A binder at this site had to accommodate conflicting chemistries: glutamates and basic side chains, which are costly to shield from water, lay beside isoleucines that favor nonpolar cover. The target was the CRISPR-associated protein Cas6 C-terminal domain-containing protein of Megamonas funiformis, and the binder was a 113-residue nanobody. All structures and binding outcomes described here were computed, not measured.

Target sequence: MPRKIIEFIYTLTPMIIKAENGYWKNCMSQEEFEQRFIINLTKKINNFKGDINDKDEINIEKFYSTIEFLNKTPVPMKYKNIKLLGDKVRLAVLDDEKSQEMAYLSLGVGLGEMNSRGAGFVNYRWL

Starting nanobody: QVQLVESGGGLVQPGRSLRLSCAASGYILRLFIMAWYRQAPGKQRELVASITSSGSTKYADSVKGRFTISRDNGKNTVYLQMNSLKPEDTAVYYCNVYYSDYWGQGTQVTVSS

Predicted structure:
Amino acid sequence: MPRKIIEFIYTLTPMIIKAENGYWKNCMSQEEFEQRFIINLTKKINNFKGDINDKDEINIEKFYSTIEFLNKTPVPMKYKNIKLLGDKVRLAVLDDEKSQEMAYLSLGVGLGEMNSRGAGFVNYRWL
Amino acid sequence: QVQLVESGGGLVQPGRSLRLSCAASGYILRLFIMAWYRQAPGKQRELVASITSSGSTKYADSVKGRFTISRDNGKNTVYLQMNSLKPEDTAVYYCNVYYSDYWGQGTQVTVSS
């Protein structure tokens, strides 16, 4: 039986990338946003691997072919006295071994920031 | 592991030029936005220039027209050409994968008579 391959991951709760002036489109290009998102995920995965003494760290790389924004307007998430603005996304995951590892581990660490407050939890669809 | 190594700094007189290089190892730069930052003594680290994967560039106002960021993806290297140097450009210059904690150790640039 072939190994199951993650085709998509998608957010269940809004993904937050904090921006200086509120919502990322006000101050970032999508290329900058995607780079922030990929670096954030890579760091969280490597922190997790360090916590379990897994020395096989991953490098930053683009693990998906497309990002689809499922929200037409910013998605609010309340935090203390402020409203953080996030996104609902669907990522088409690449099928190489490193991309699959990143996608698999993202199920545990979450996408974007504020995961401990419930942001950026994901589910998947396999082939 | 990503390692970034800056070089090309030094002591120069005002009005002269320097070219900084940032070589990466264990990582391919062509897919990501790269940046140069600088930090003068007693000041916060500030963005000097950035370059996207497609070659689009942005500059701090204080360096526009004098500095040029470029990249050579075949050599996995990013450059900062610094012309018409001023004493105010004196700082340690750092290469960075933009938005990340991946930094080089820096190269000192001193502009003084």

Residues were numbered sequentially along each chain, without an antibody numbering scheme. The site comprised a helical face of the target, including E31, E32, Q35, R36 and I39, and a loop containing N59, I60 and E61. All mutations were in the nanobody. Each mutant was built on and compared with the reference, the best design up to that point, which was initially the starting nanobody.

In I33->N/Y98->F, the original CDR1 isoleucine had packed against target E31, E32 and Q35, and both it and the CDR3 tyrosine had made backbone hydrogen bonds to Q35. With these mutations, the binder was predicted to bind less tightly. No reliable pose emerged. Asparagine may have been a poor substitute for a nonpolar packing residue, but the two effects could not be separated.

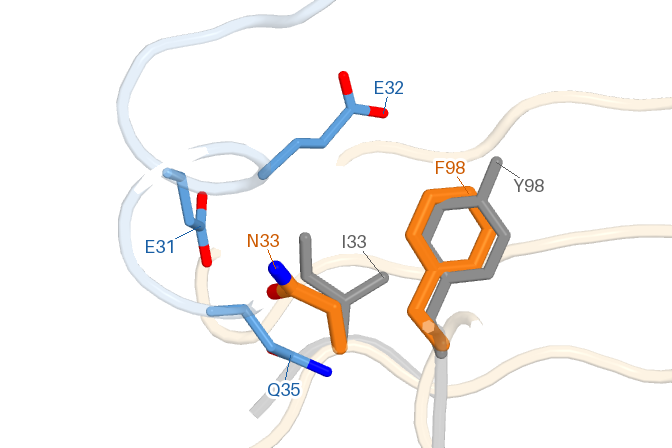
I33->N/Y98->F laid onto the reference pose near target E31, E32 and Q35, with old side chains in gray, new ones in orange and target residues in blue. Here and below, any dashes link polar atoms that lie close in one sampled model; the text counts only contacts that most of the models share.

Y27->F/S100->W changed a CDR1 tyrosine that grazed target I60 and a CDR3 serine that rested on target I39. Versus the reference, modelled binding was worse, and the complex could not be placed with confidence. Tryptophan may have been too bulky for the serine's position, although the tyrosine hydroxyl was also lost.

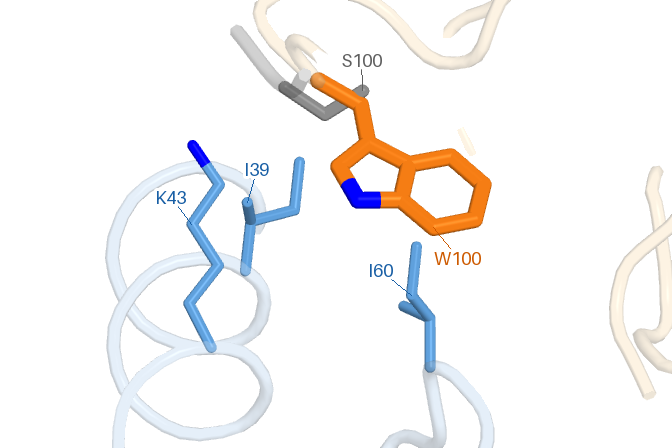
S100->W with target I39, K43 and I60.

Y99->G/D101->S replaced two CDR3 residues: a tyrosine lying against target E32 and R36, and an aspartate salt-bridged to target K43. The computed call was better, and this mutant became the reference. G99 only brushed target I39, and S101 scarcely reached K43. Binder S100 and Y102 lost their packing on target I39 and I60, while binder Y27, F32 and V97 gained packing on target N59, I38 and I60, respectively. The benefit may thus have come from a reseating of the loops, with neither mutation individually responsible for certain.

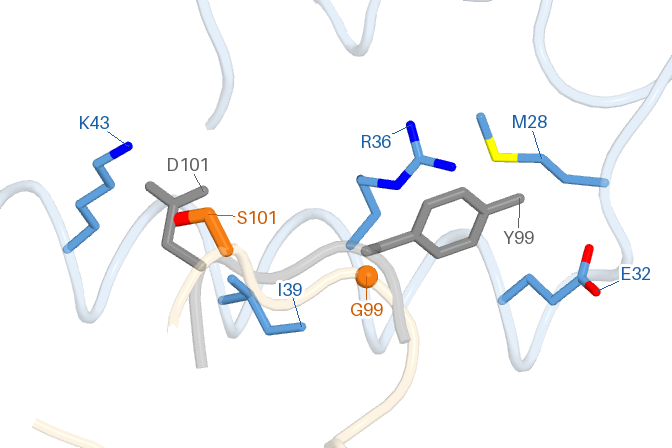
Y99->G/D101->S with target M28, E32, R36, I39 and K43.

I33->V/Y98->F altered both residues whose backbones bonded to target Q35. I33 also covered target E31, E32 and Q35, and Y98 now leaned on E32. The mutant was predicted to bind far less tightly and had no dependable pose. Removing just a methylene and a hydroxyl was enough, suggesting a close fit at one or both positions.

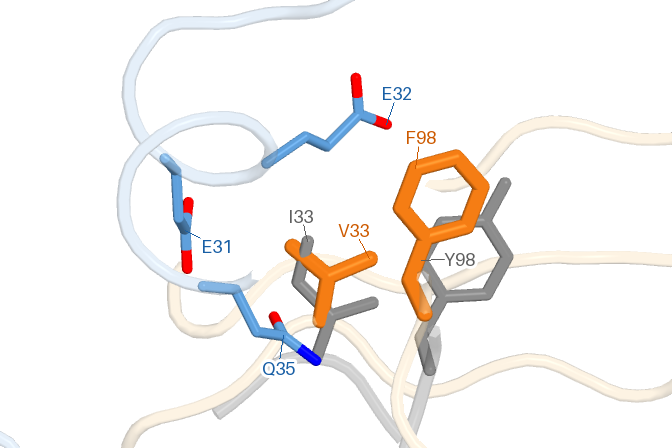
I33->V/Y98->F with target E31, E32 and Q35.

F32->Y/S101->W enlarged a CDR1 ring packed among target Q35, I38, I60 and E61, along with a serine at the fringe of target K43. Against the reference, predicted binding was much worse, and the pose was uncertain. A hydroxyl near the isoleucines or an indole beside the lysine could each have been hard to accommodate.

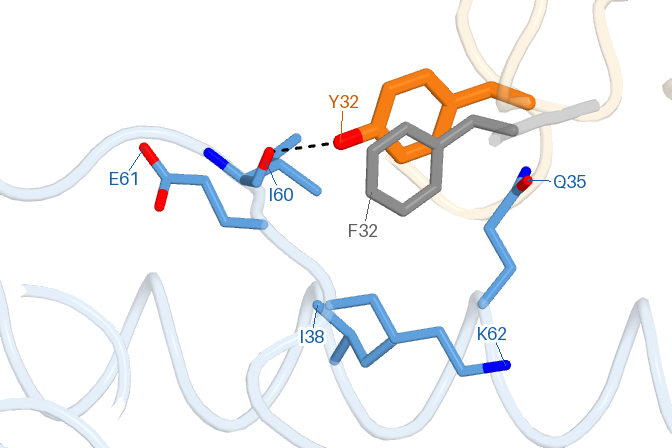
F32->Y with target Q35, I38, I60, E61 and K62.

I33->H/Y98->H put imidazoles in place of the isoleucine on target E31, E32 and Q35 and the tyrosine on E32. The computed verdict was far worse, with no trustworthy complex. Histidine can pair with glutamate, but here its flat, polar ring may have failed to reproduce the original packing.

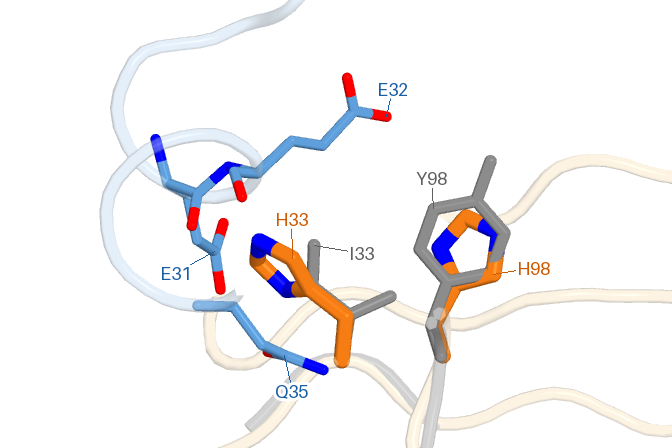
I33->H/Y98->H laid onto the reference pose near target E31, E32 and Q35.

F32->L/Y98->K removed the ring between target Q35, I38, I60 and E61 and the ring beside target E32. With this pair, the binder was expected to bind much less tightly. Its position on the target was unresolved, so there was no evidence that the lysine found the nearby glutamate. Lost aromatic surface was a plausible cause.

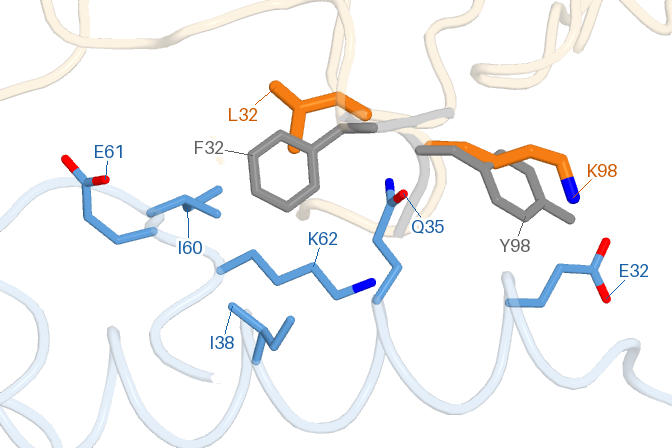
F32->L/Y98->K with target E32, Q35, I38, I60, E61 and K62.

Y27->T/I33->N changed the CDR1 residues that lay against target N59 and against target E31, E32 and Q35, respectively. Relative to the reference, modelled binding was far worse and no convincing pose formed. Asparagine at position 33 had now fared poorly alongside different mutations, which implicated it without isolating it.

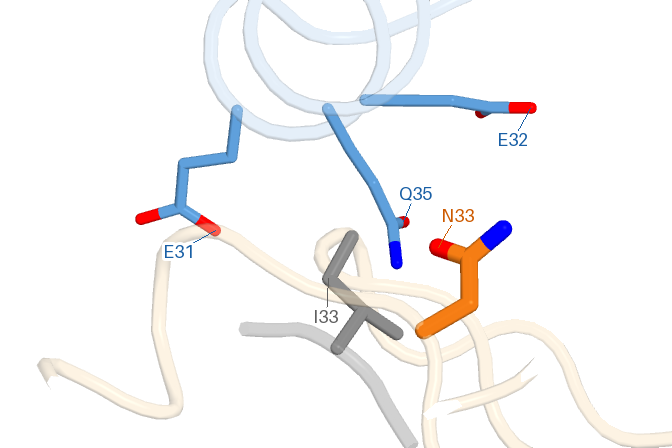
I33->N with target E31, E32 and Q35.

G26->R/S100->T replaced a CDR1 glycine whose backbone hydrogen-bonded to target N59 and a serine in marginal contact with target I39. The prediction was much worse, without a well-defined pose. Glycine permits backbone angles that arginine disfavors, and threonine adds a branch close to the backbone, so either could have distorted its loop.

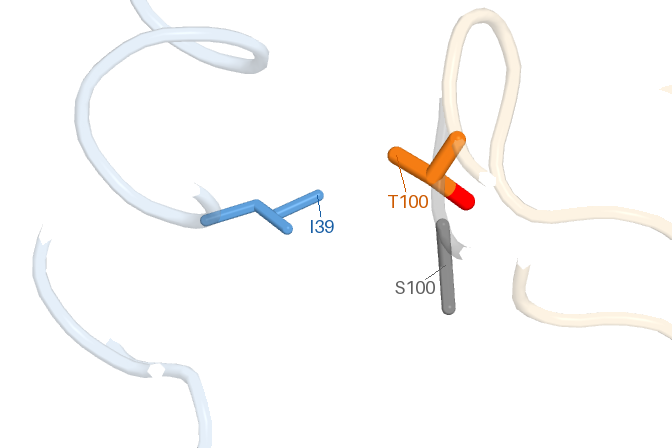
S100->T with target I39.

F32->L alone tested the ring contacting target Q35, I38, I60 and E61. With leucine, the binder was predicted to bind less tightly. L32 still packed on Q35 and I60 but no longer on I38 or E61, while binder L31 picked up target K62. The smaller side chain apparently could not span the gap between helix and loop as fully.

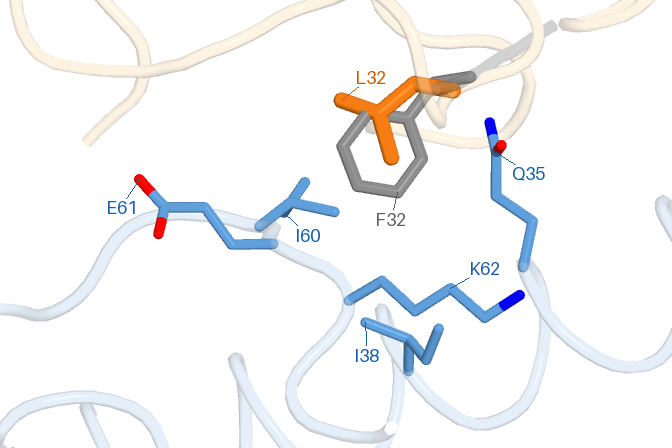
F32->L with target Q35, I38, I60, E61 and K62.

Y98->L/G99->F exchanged a tyrosine that packed on target E32 and bonded through its backbone to Q35, and a glycine that skimmed target I39. Versus the reference, predicted binding was better, and both mutations were carried forward. L98 kept the backbone bond but gave up the E32 packing, and F99 lay across target E32, Q35 and R36. The ring probably covered the aliphatic portions of these long polar side chains while leaving their tips exposed to water.

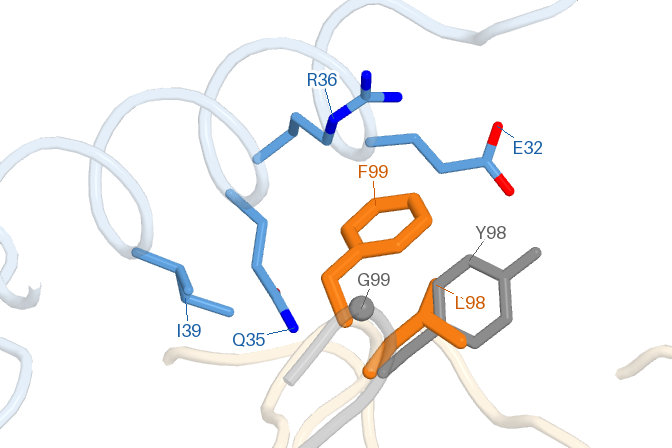
Y98->L/G99->F with target E32, Q35, R36 and I39.

I33->A/F99->N shortened the isoleucine on target E31, E32 and Q35 and replaced the ring on E32, Q35 and R36. The computed call was far worse, and no credible pose remained. Both mutations stripped nonpolar surface from the same helical face, which likely accounted for the result.

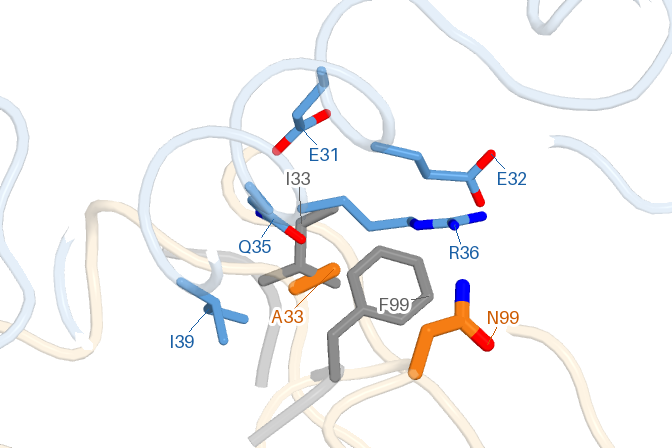
I33->A/F99->N with target E31, E32, Q35, R36 and I39.

S53->D changed a CDR2 serine that made both backbone and side-chain hydrogen bonds to target E31. With aspartate, the binder was expected to bind far less tightly and could not be positioned reliably. The likely reason was that a hydroxyl able to donate a bond to the glutamate had become a carboxylate that repelled it.

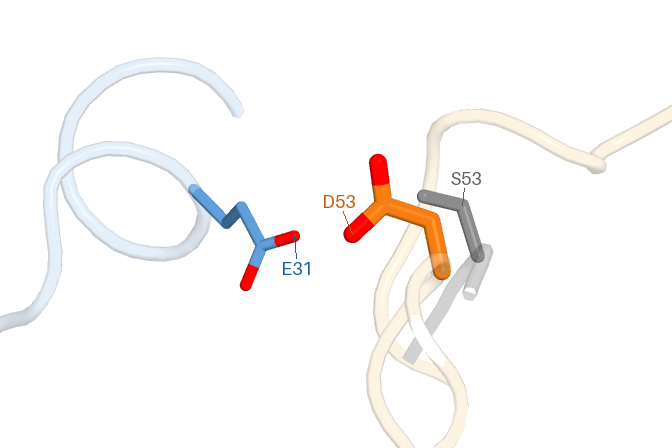
S53->D with target E31.

F99->G removed the ring from target E32, Q35 and R36 while retaining binder L98. Compared with the reference, modelled binding was much worse. G99 merely grazed target I39, and new packing of binder V97 on target Q35 did not compensate. This isolated the value of F99 in the L98 background, although glycine had been acceptable next to Y98, whose own ring reached E32.

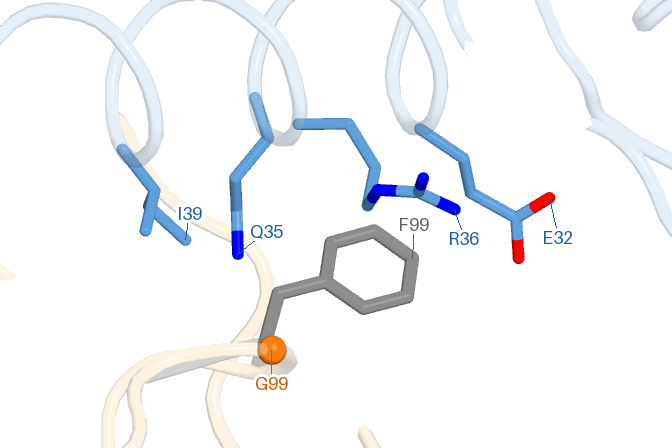
F99->G with target E32, Q35, R36 and I39.

F32->V/I33->V trimmed adjacent CDR1 residues, the first then contacting target Q35, I60 and E61, and the second target E31, E32 and Q35. The predicted result was far worse, with an indeterminate pose. Both valines were nonpolar, suggesting that hydrophobicity without sufficient reach was inadequate here.

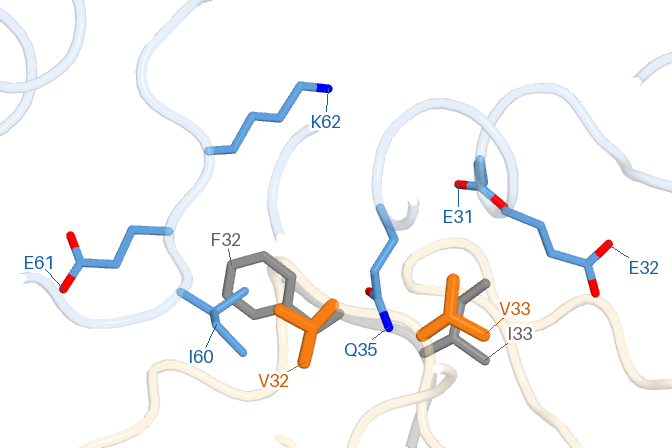
F32->V/I33->V with target E31, E32, Q35, I60, E61 and K62.

F32->L was tried again in the L98/F99 background, where the phenylalanine packed on target Q35, I60 and E61. The binder was predicted to bind less tightly. L32 made only glancing contact with Q35 and I60, and binder V97 lost its packing on I60. The repeated result supported a need for the larger ring.

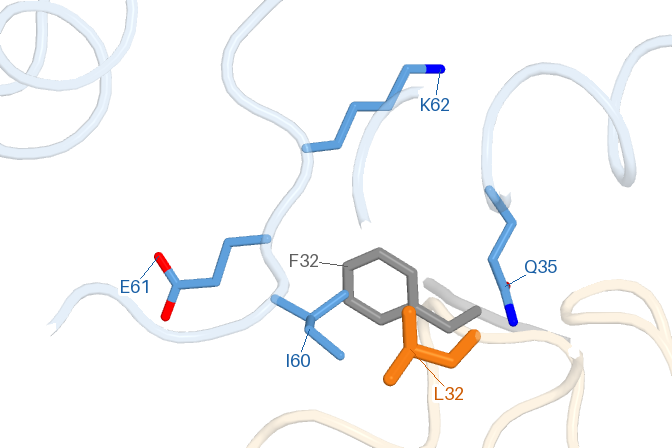
F32->L with target Q35, I60, E61 and K62.

F99->L substituted an aliphatic side chain for the ring on target E32, Q35 and R36. Versus the reference, computed binding was far worse, and no secure pose was found. A flat aromatic face may have suited the arginine and its neighbors better than a branched chain did.

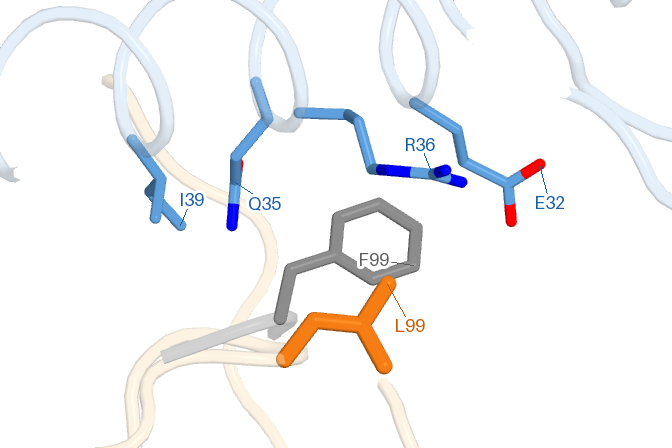
F99->L laid onto the reference pose near target E32, Q35, R36 and I39.

T52->E changed a CDR2 threonine that only lightly contacted target E31. The computed call was better, and the mutant became the reference. E52 hydrogen-bonded to target S29 and packed on E31, while binder Q1 gained a backbone hydrogen bond to target N59 and binder I28 settled on target I60. These gains apparently outweighed the new carboxylate's proximity to the like charges of target E31 and E32. Unlike aspartate at position 53, it displaced no existing hydrogen bond.

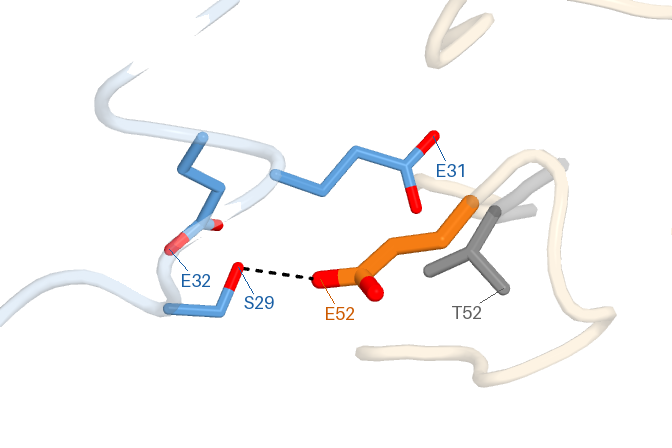
T52->E with target S29, E31 and E32.

Y27->D replaced a tyrosine that by then only skirted target N59, I60 and E61. With aspartate, the binder was predicted to bind more tightly, and the mutation was retained. D27 made no stable contact with the target. Binder S100 regained packing on target I39, and binder Y102 packed on target I60 and hydrogen-bonded to its backbone, while the Q1 bond and the V97 packing were lost. The benefit seemed indirect, and the contacts did not reveal how the aspartate produced it.

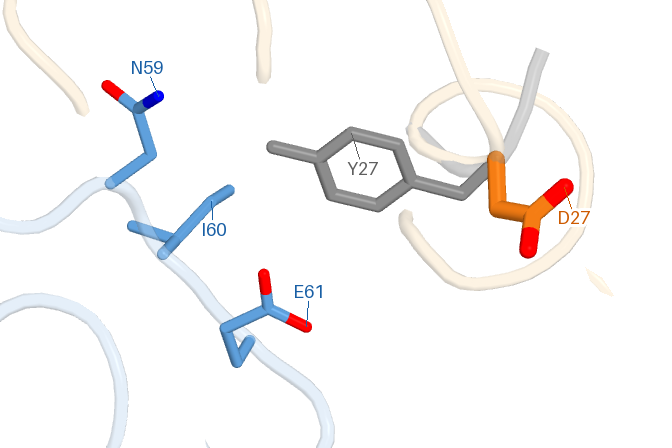
Y27->D with target N59, I60 and E61.

This mutant was the best overall. It differed from the start by Y27->D/T52->E/Y98->L/Y99->F/D101->S, had a confidently modelled interface and was predicted to bind far better than the starting nanobody.

Final nanobody: QVQLVESGGGLVQPGRSLRLSCAASGDILRLFIMAWYRQAPGKQRELVASIESSGSTKYADSVKGRFTISRDNGKNTVYLQMNSLKPEDTAVYYCNVLFSSYWGQGTQVTVSS

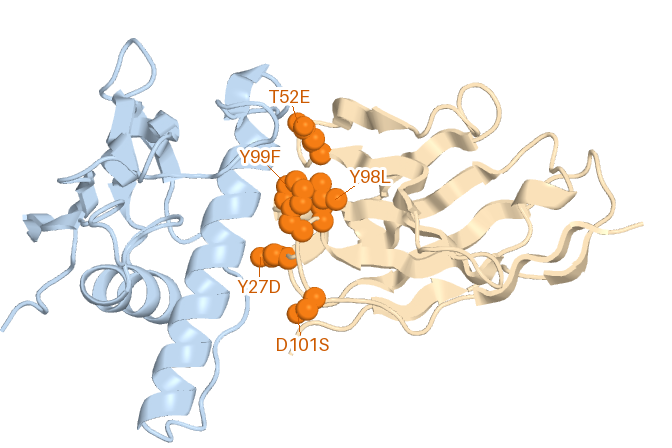
The whole final complex, with the target in pale blue, the binder in pale orange and side chains differing from the start as orange spheres.

The predictions favored nonpolar side chains of specific size and shape around target Q35. Binder F32 bridged the helix and the I60 loop, F99 covered target E32 and R36, and I33 packed on target E31, E32 and Q35, although I33 was never mutated alone. The backbones of binder positions 33 and 98 bonded to Q35, with leucine sufficient at 98 when F99 was present. Polar contacts came from CDR2: serine at 53 for target E31, glutamate at 52 for target S29, and lysine at 58, which was never varied, in a salt bridge with target E32. Binder I28 and Y102 covered target I60, and the small S100 met target I39. Neither a ring at position 27 nor the salt bridge from position 101 to target K43 appeared necessary. The predictions argued against smaller side chains at 32, loss of the ring at 99 beside L98, and aspartate at 53. On the weaker evidence of paired mutations, they also disfavored replacing I33 or adding bulk at positions 26, 100 and 101.